Side-chain swaps in a minibinder against an NYN domain protein

The target is an NYN domain-containing protein from Actinomycetes, and this sequence may cover just one domain of it: MHDHTVQDHTVQVLIDADNLDVPRLRLLIATLEAVPSRDVVIAGVPAALEALDWPPQAQVLPASGWQGADLLLARAYRTDDQPLLLATGDGDFAQLARRHPGTVLVVGGTSSRSRTLTGPRITTTDPAADGGAQLRSWLDRQAML

Its site spans two helical stretches and the adjoining loops. L71, A74, Y77, F93 and L96 offer nonpolar surface, with W66, Q67, D70, R75, T79, D92, Q95 and R99 alongside.

The starting binder has 63 residues and three helices: MRRRYRELIERLAEIARRPGGSSPSEREFLREAAREFGYPEYEKRDDINPVSLIVDVKLEEER

Folding the sequences together gives this model.
Amino acid sequence: MHDHTVQDHTVQVLIDADNLDVPRLRLLIATLEAVPSRDVVIAGVPAALEALDWPPQAQVLPASGWQGADLLLARAYRTDDQPLLLATGDGDFAQLARRHPGTVLVVGGTSSRSRTLTGPRITTTDPAADGGAQLRSWLDRQAML
Amino acid sequence: MRRRYRELIERLAEIARRPGGSSPSEREFLREAAREFGYPEYEKRDDINPVSLIVDVKLEEER
Repeated sequence: MHDHTVQDHTVQVLIDADNLDVPRLRLLIATLEAVPSRDVVIAGVPAALEALDWPPQAQVLPASGWQGADLLLARAYRTDDQPLLLATGDGDFAQLARRHPGTVLVVGGTSSRSRTLTGPRITTTDPAADGGAQLRSWLDRQAML
Repeated sequence: MRRRYRELIERLAEIARRPGGSSPSEREFLREAAREFGYPEYEKRDDINPVSLIVDVKLEEER
């Protein structure tokens, strides 16, 4: 198998640690550690952030106050056309997911994820449903481009 | 980023931080911002989230 390691693409990753449970976040972190070109921002209350060991290059943003994590992620969002991995089931991000100019993967639980997180460039995945297989496949495709 | 868009983002962020939700005057401001920067359907809603509009302003600036 030939290796497609030389790509100058960066997957933008936005994680709401207050929205996803620890088991799903663990699967996400493990998969992200295998991807060489990604830009990870995590927001959440300190207790949620401290529950996990985030990748060392990730930007970890402690949130406080009403809608604190959502606000931090919205401010961190880059408007470029690189692939976006959006780890939240919160429907308040539906317009971000739909309007982002690149491809989008929404990572969240099937039963808790808002049904508004759909669109022509949006793929959704529940890592707990398949052990993260679809998440890994999506990320591998972006790294090869 | 243009000063106008930066000022709008900061106003939207301030509204987003309020735990009781938006006041009536803040909801009117959100509708006006949605008309200019967001999807037209936001204009008719009473539940416009200012966090969503921050993203819309950022995306509009890049067009």

Residues named from 66 upward are the target's, and all lower numbers are the binder's. Each candidate is made from and compared with the baseline, the best design so far. All structures and binding effects here are computed, and however plausible, none is measured.

Candidate 1 is A16I in helix 1, where the alanine makes a backbone hydrogen bond to target Q67. The modelled interaction gets much weaker. No reliable placement of the binder emerges, possibly because a branched side chain does not fit so near the target.

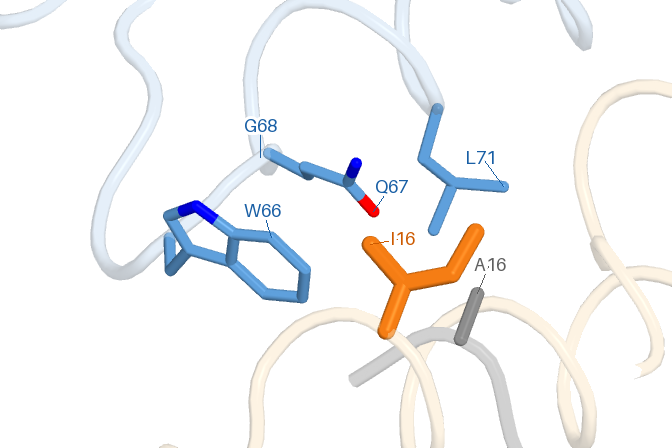
A16I beside target W66, Q67 and L71, with the old side chain gray, the new one orange and target residues blue. Throughout, dashed lines are the polar contacts of just the one model drawn; the description keeps to bonds found in a majority of the models.

Candidate 2, V55L, enlarges a helix 3 valine that rests against target A74, Y77 and L96. The prediction is essentially unchanged, and valine stays. Leucine also reaches F93, but binder F37 loses its backbone bond to R99, so gains and losses may cancel.

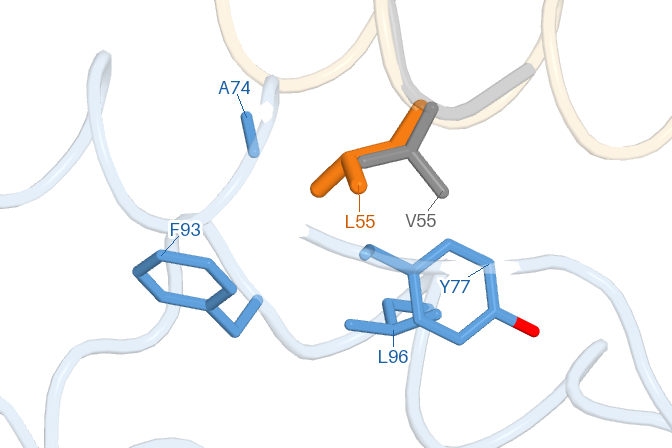
V55L among target A74, Y77, F93 and L96.

Candidate 3 pairs F37L with E41N. F37, in helix 2, has that backbone bond to target R99, while loop residue E41 has no lasting contact. The calculation disfavors the pair. Neither new residue holds onto the target, and the A16 bond to Q67 disappears. The two effects cannot be separated.

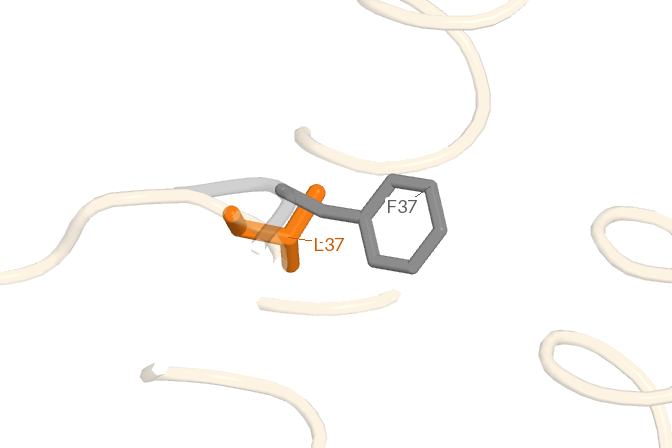
F37L, with no target residue near enough to draw.

Candidate 4, D56G, removes a helix 3 aspartate that forms a salt bridge with target R99. The modelled interaction gets stronger, and this becomes the baseline. Glycine only grazes Q95 and R99, and binder Y42 leaves Q95, so the contacts do not explain the gain. Perhaps the helix settles more easily without a side chain here.

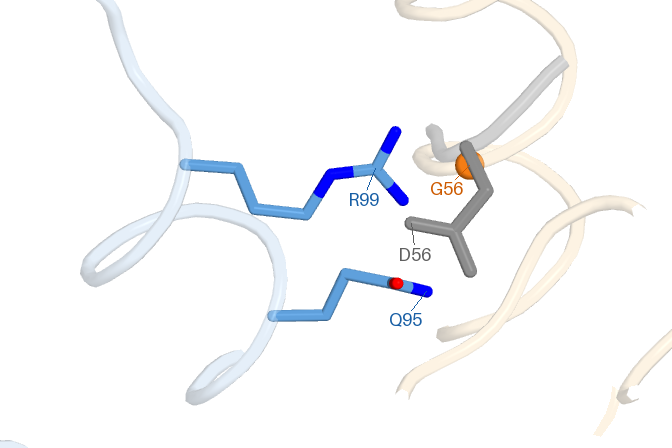
D56G facing target Q95 and R99.

Candidate 5 makes the swap A13S in helix 1, at an alanine in faint contact with target L71 and R75. It is favored by the calculation and carried forward. Serine lies against L71 and hydrogen bonds to R75, suggesting that its hydroxyl supplies a polar partner with little added bulk.

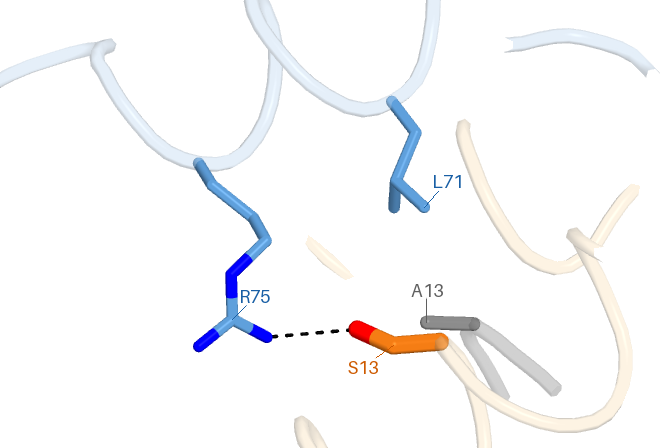
A13S next to target L71 and R75.

Candidate 6, R17E, reverses the charge of a helix 1 residue lying on target L71. The modelled interaction weakens. Glutamate still touches L71, but binder P19 loses W66 and V55 loses Q95. Arginine may be better at positioning the neighboring loop.

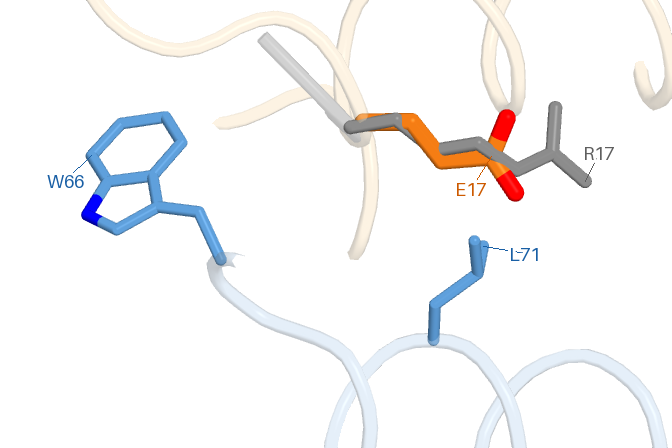
R17E near target W66 and L71.

Candidate 7 is A16R, replacing the alanine whose backbone bonds to target Q67. The calculation strongly disfavors it. Arginine forms a salt bridge with D70, but the binder shifts, parting E10 from R75 and S13 from both L71 and R75. As with isoleucine, bulk seems to be the problem.

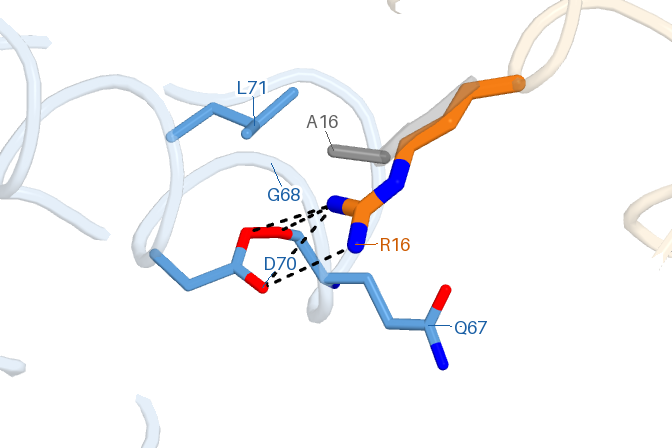
A16R near target Q67, D70 and L71, with the old binder laid onto the new pose.

In candidate 8, I54N puts an amide in place of the helix 3 isoleucine that contacts target A74. The modelled interaction becomes far weaker, and the complex has no dependable arrangement. A polar group is probably a poor partner for the methyl of A74.

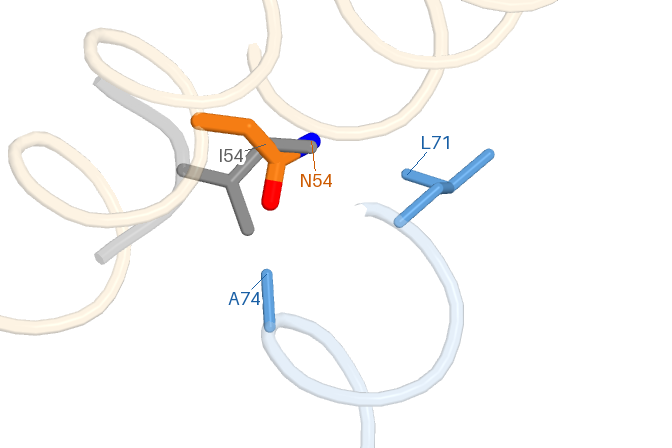
I54N beside target L71 and A74.

Candidate 9 tries I54V at the same contact with target A74. The calculation shows no real preference, so isoleucine remains. Valine keeps the contact, which suggests that nonpolar character matters more here than exact size.

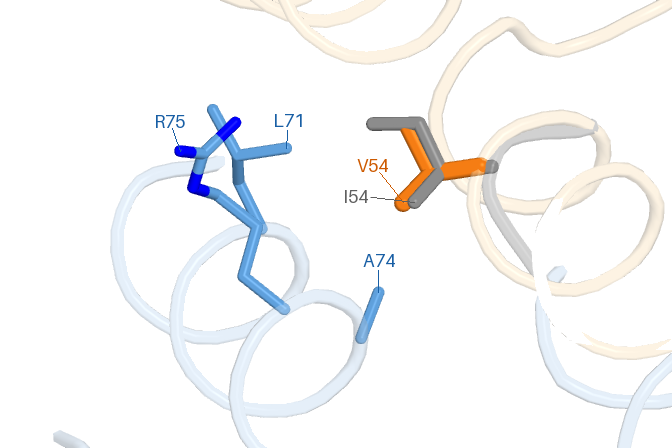
I54V beside target L71, A74 and R75.

Candidate 10, L59G, removes a helix 3 side chain that lies across target Y77, T79 and R99. This swap is heavily disfavored by the calculation. Glycine just brushes T79, and binder V55 loses A74 and Q95. Lost packing is the likely cause, perhaps along with a more flexible helix.

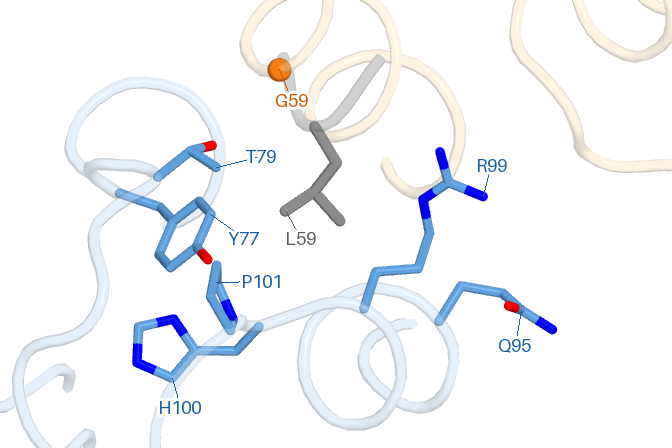
L59G with target residues including Y77, T79 and R99.

Candidate 11 combines A16G and N49L. A16 has its backbone bond to target Q67, and loop residue N49 hydrogen bonds to Q67 and D92. The modelled interaction gets weaker. Glycine makes only glancing contacts, and leucine touches D92 without bonding to it. The missing hydrogen bonds may account for the result, though either swap could be responsible.

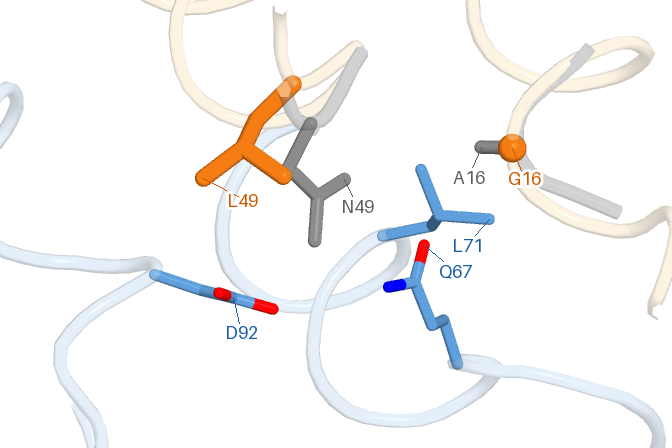
A16G and N49L with target Q67, L71 and D92.

Candidate 12, G56Q, adds a side chain where glycine scarcely meets target Q95 and R99. The calculation disfavors it. Glutamine leans on R99 and hydrogen bonds to it, but binder Y39 loses its bond to Q95 and A16 its bond to Q67. Aspartate and glutamine both engage R99 and both trail glycine, so free space may be worth more than that contact.

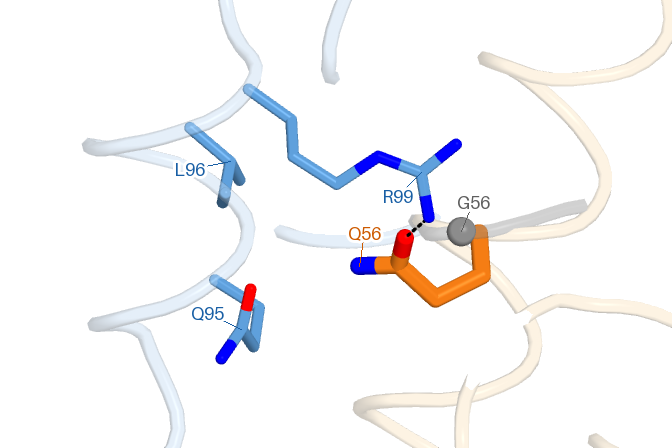
G56Q facing target Q95, L96 and R99.

Candidate 13 is Y39L, at a loop tyrosine that sits against target Q95 and makes a backbone hydrogen bond to it. The modelled interaction weakens sharply. Leucine hardly reaches R99, and binder F37 loses its bond there. A new salt bridge from E41 to R99 apparently cannot replace the support the aromatic ring gives this loop.

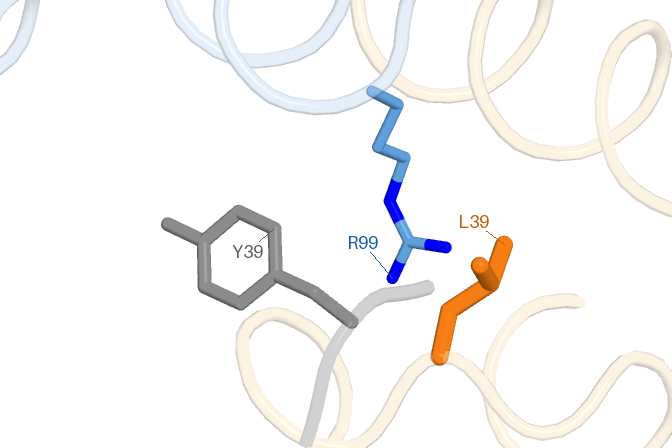
Y39L near target R99, with the old binder laid onto the new pose.

Candidate 14 joins E10K to K58Q. E10 in helix 1 forms a salt bridge with target R75, and K58 in helix 3 hydrogen bonds to the backbone of A74, R75 and Y77. Together they are strongly disfavored by the calculation. K10 finds no stable partner, Q58 bonds only to A74, and binder S13 loses L71 and R75. Repulsion from R75 and lost backbone bonds are both plausible causes, and neither is isolated.

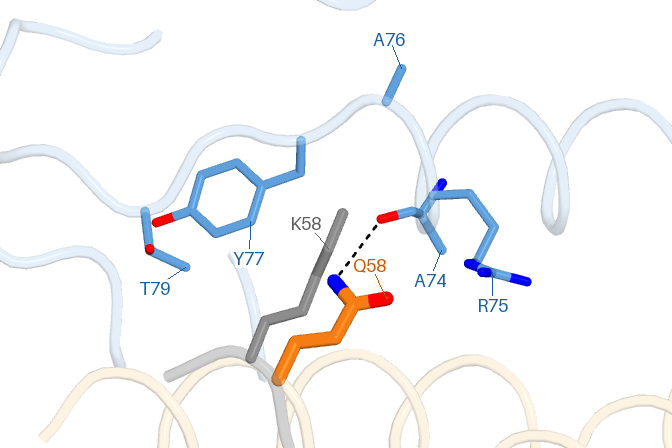
K58Q near target A74, R75 and Y77.

Candidate 15 makes only K58Y, replacing the lysine that bonds to that stretch of target backbone. The modelled interaction gets far weaker, and the binder cannot be placed with confidence. A flexible chain ending in an ammonium group can serve several carbonyls at once, which a rigid ring probably cannot.

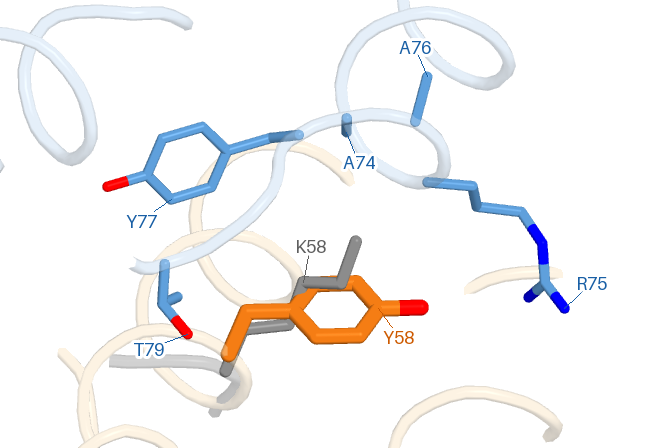
K58Y near target A74, R75 and Y77, with the variant laid onto the earlier design's pose.

Candidate 16 combines V55L and E60A in helix 3. V55 now touches target A74, Y77, Q95 and L96, and E60 has a salt bridge with R99. The calculation favors the pair, and both enter the baseline. Leucine adds F93, alanine nearly lets go of R99, and binder K58 gains packing with Y77 and a backbone bond to T79. Binder R63 also no longer sits near the like-charged R99. Fuller packing and less repulsion may both help. V55L alone makes no clear difference on the starting design, so the gain may depend on E60A or on the swaps adopted since.

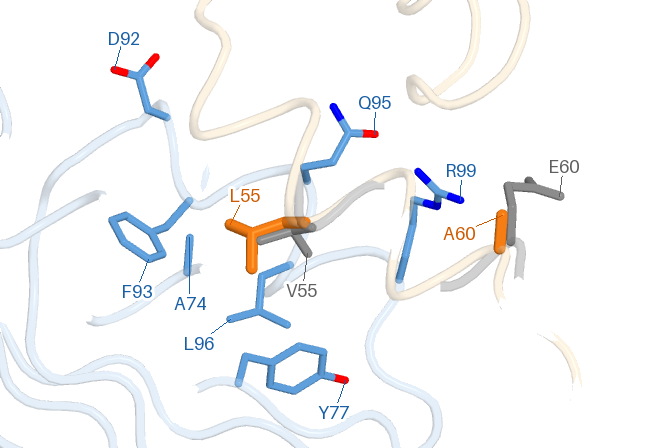
V55L and E60A with target residues including Y77, F93, L96 and R99.

Candidate 17 repeats R17E on this baseline, where the arginine still rests on target L71. Again the modelled interaction gets weaker. Glutamate touches W66, Q67 and L71 and hydrogen bonds to Q67, while binder A16 loses its Q67 bond and S13 comes off L71. In both tests, glutamate seems to unsettle neighboring contacts.

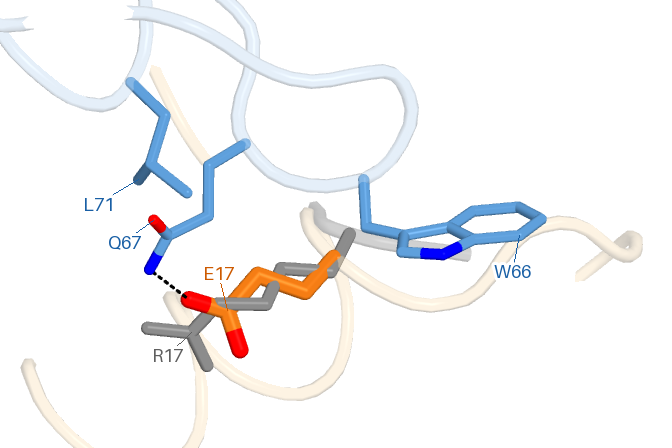
R17E with target W66, Q67 and L71.

Candidate 18, S52R, replaces a helix 3 serine that hydrogen bonds to target Q95. It is disfavored by the calculation by a wide margin. Arginine forms a salt bridge with D92, but binder N49 no longer packs there, and the backbone bonds from A16 and Y39 are lost. The long side chain probably crowds a close-fitting area.

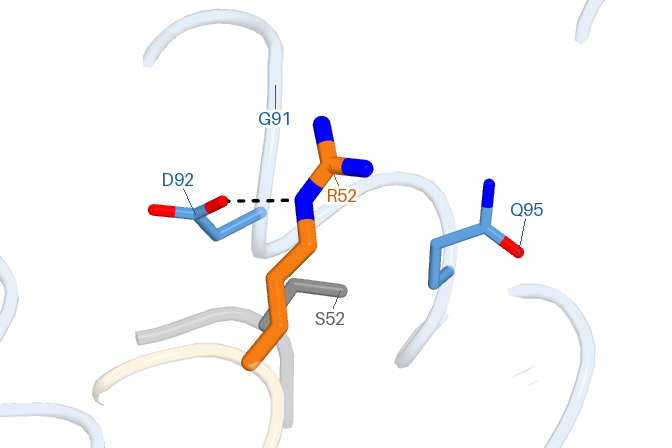
S52R near target G91, D92 and Q95.

The best design is candidate 16, which carries A13S, V55L, D56G and E60A. Its modelled interaction is much stronger than that of the start, and its interface is predicted with confidence.

Its sequence is: MRRRYRELIERLSEIARRPGGSSPSEREFLREAAREFGYPEYEKRDDINPVSLILGVKLAEER

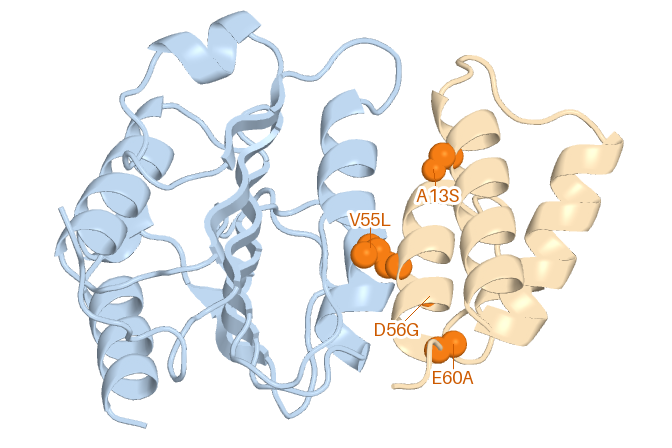
The whole final complex, with the target pale blue, the binder pale orange and the side chains that differ from the start as orange spheres.

Against this target, the predictions favor a nonpolar face on binder helix 3: isoleucine or valine at 54 against target A74, leucine at 55 reaching F93 (favored together with alanine at 60), and leucine at 59 across Y77 and R99. Beside them, they favor lysine at 58 to bond with the target backbone, glycine at 56 and a small serine at 52. On helix 1, they prefer serine at 13 for L71 and R75, alanine at 16 beside Q67, and arginine over glutamate at 17. They also favor a loop tyrosine at 39 against Q95. Binder E10, F37 and N49 look worth keeping, though each is changed only as part of a pair.

The predictions disfavor bulk at 16 or 52, a polar group at 54, a ring at 58, and loss of side-chain surface at 39 or 59. They also give little reason to chase individual salt bridges. New ones to target D70 and D92 come with lost contacts elsewhere and much weaker predicted binding, while two favored candidates each give one up at R99.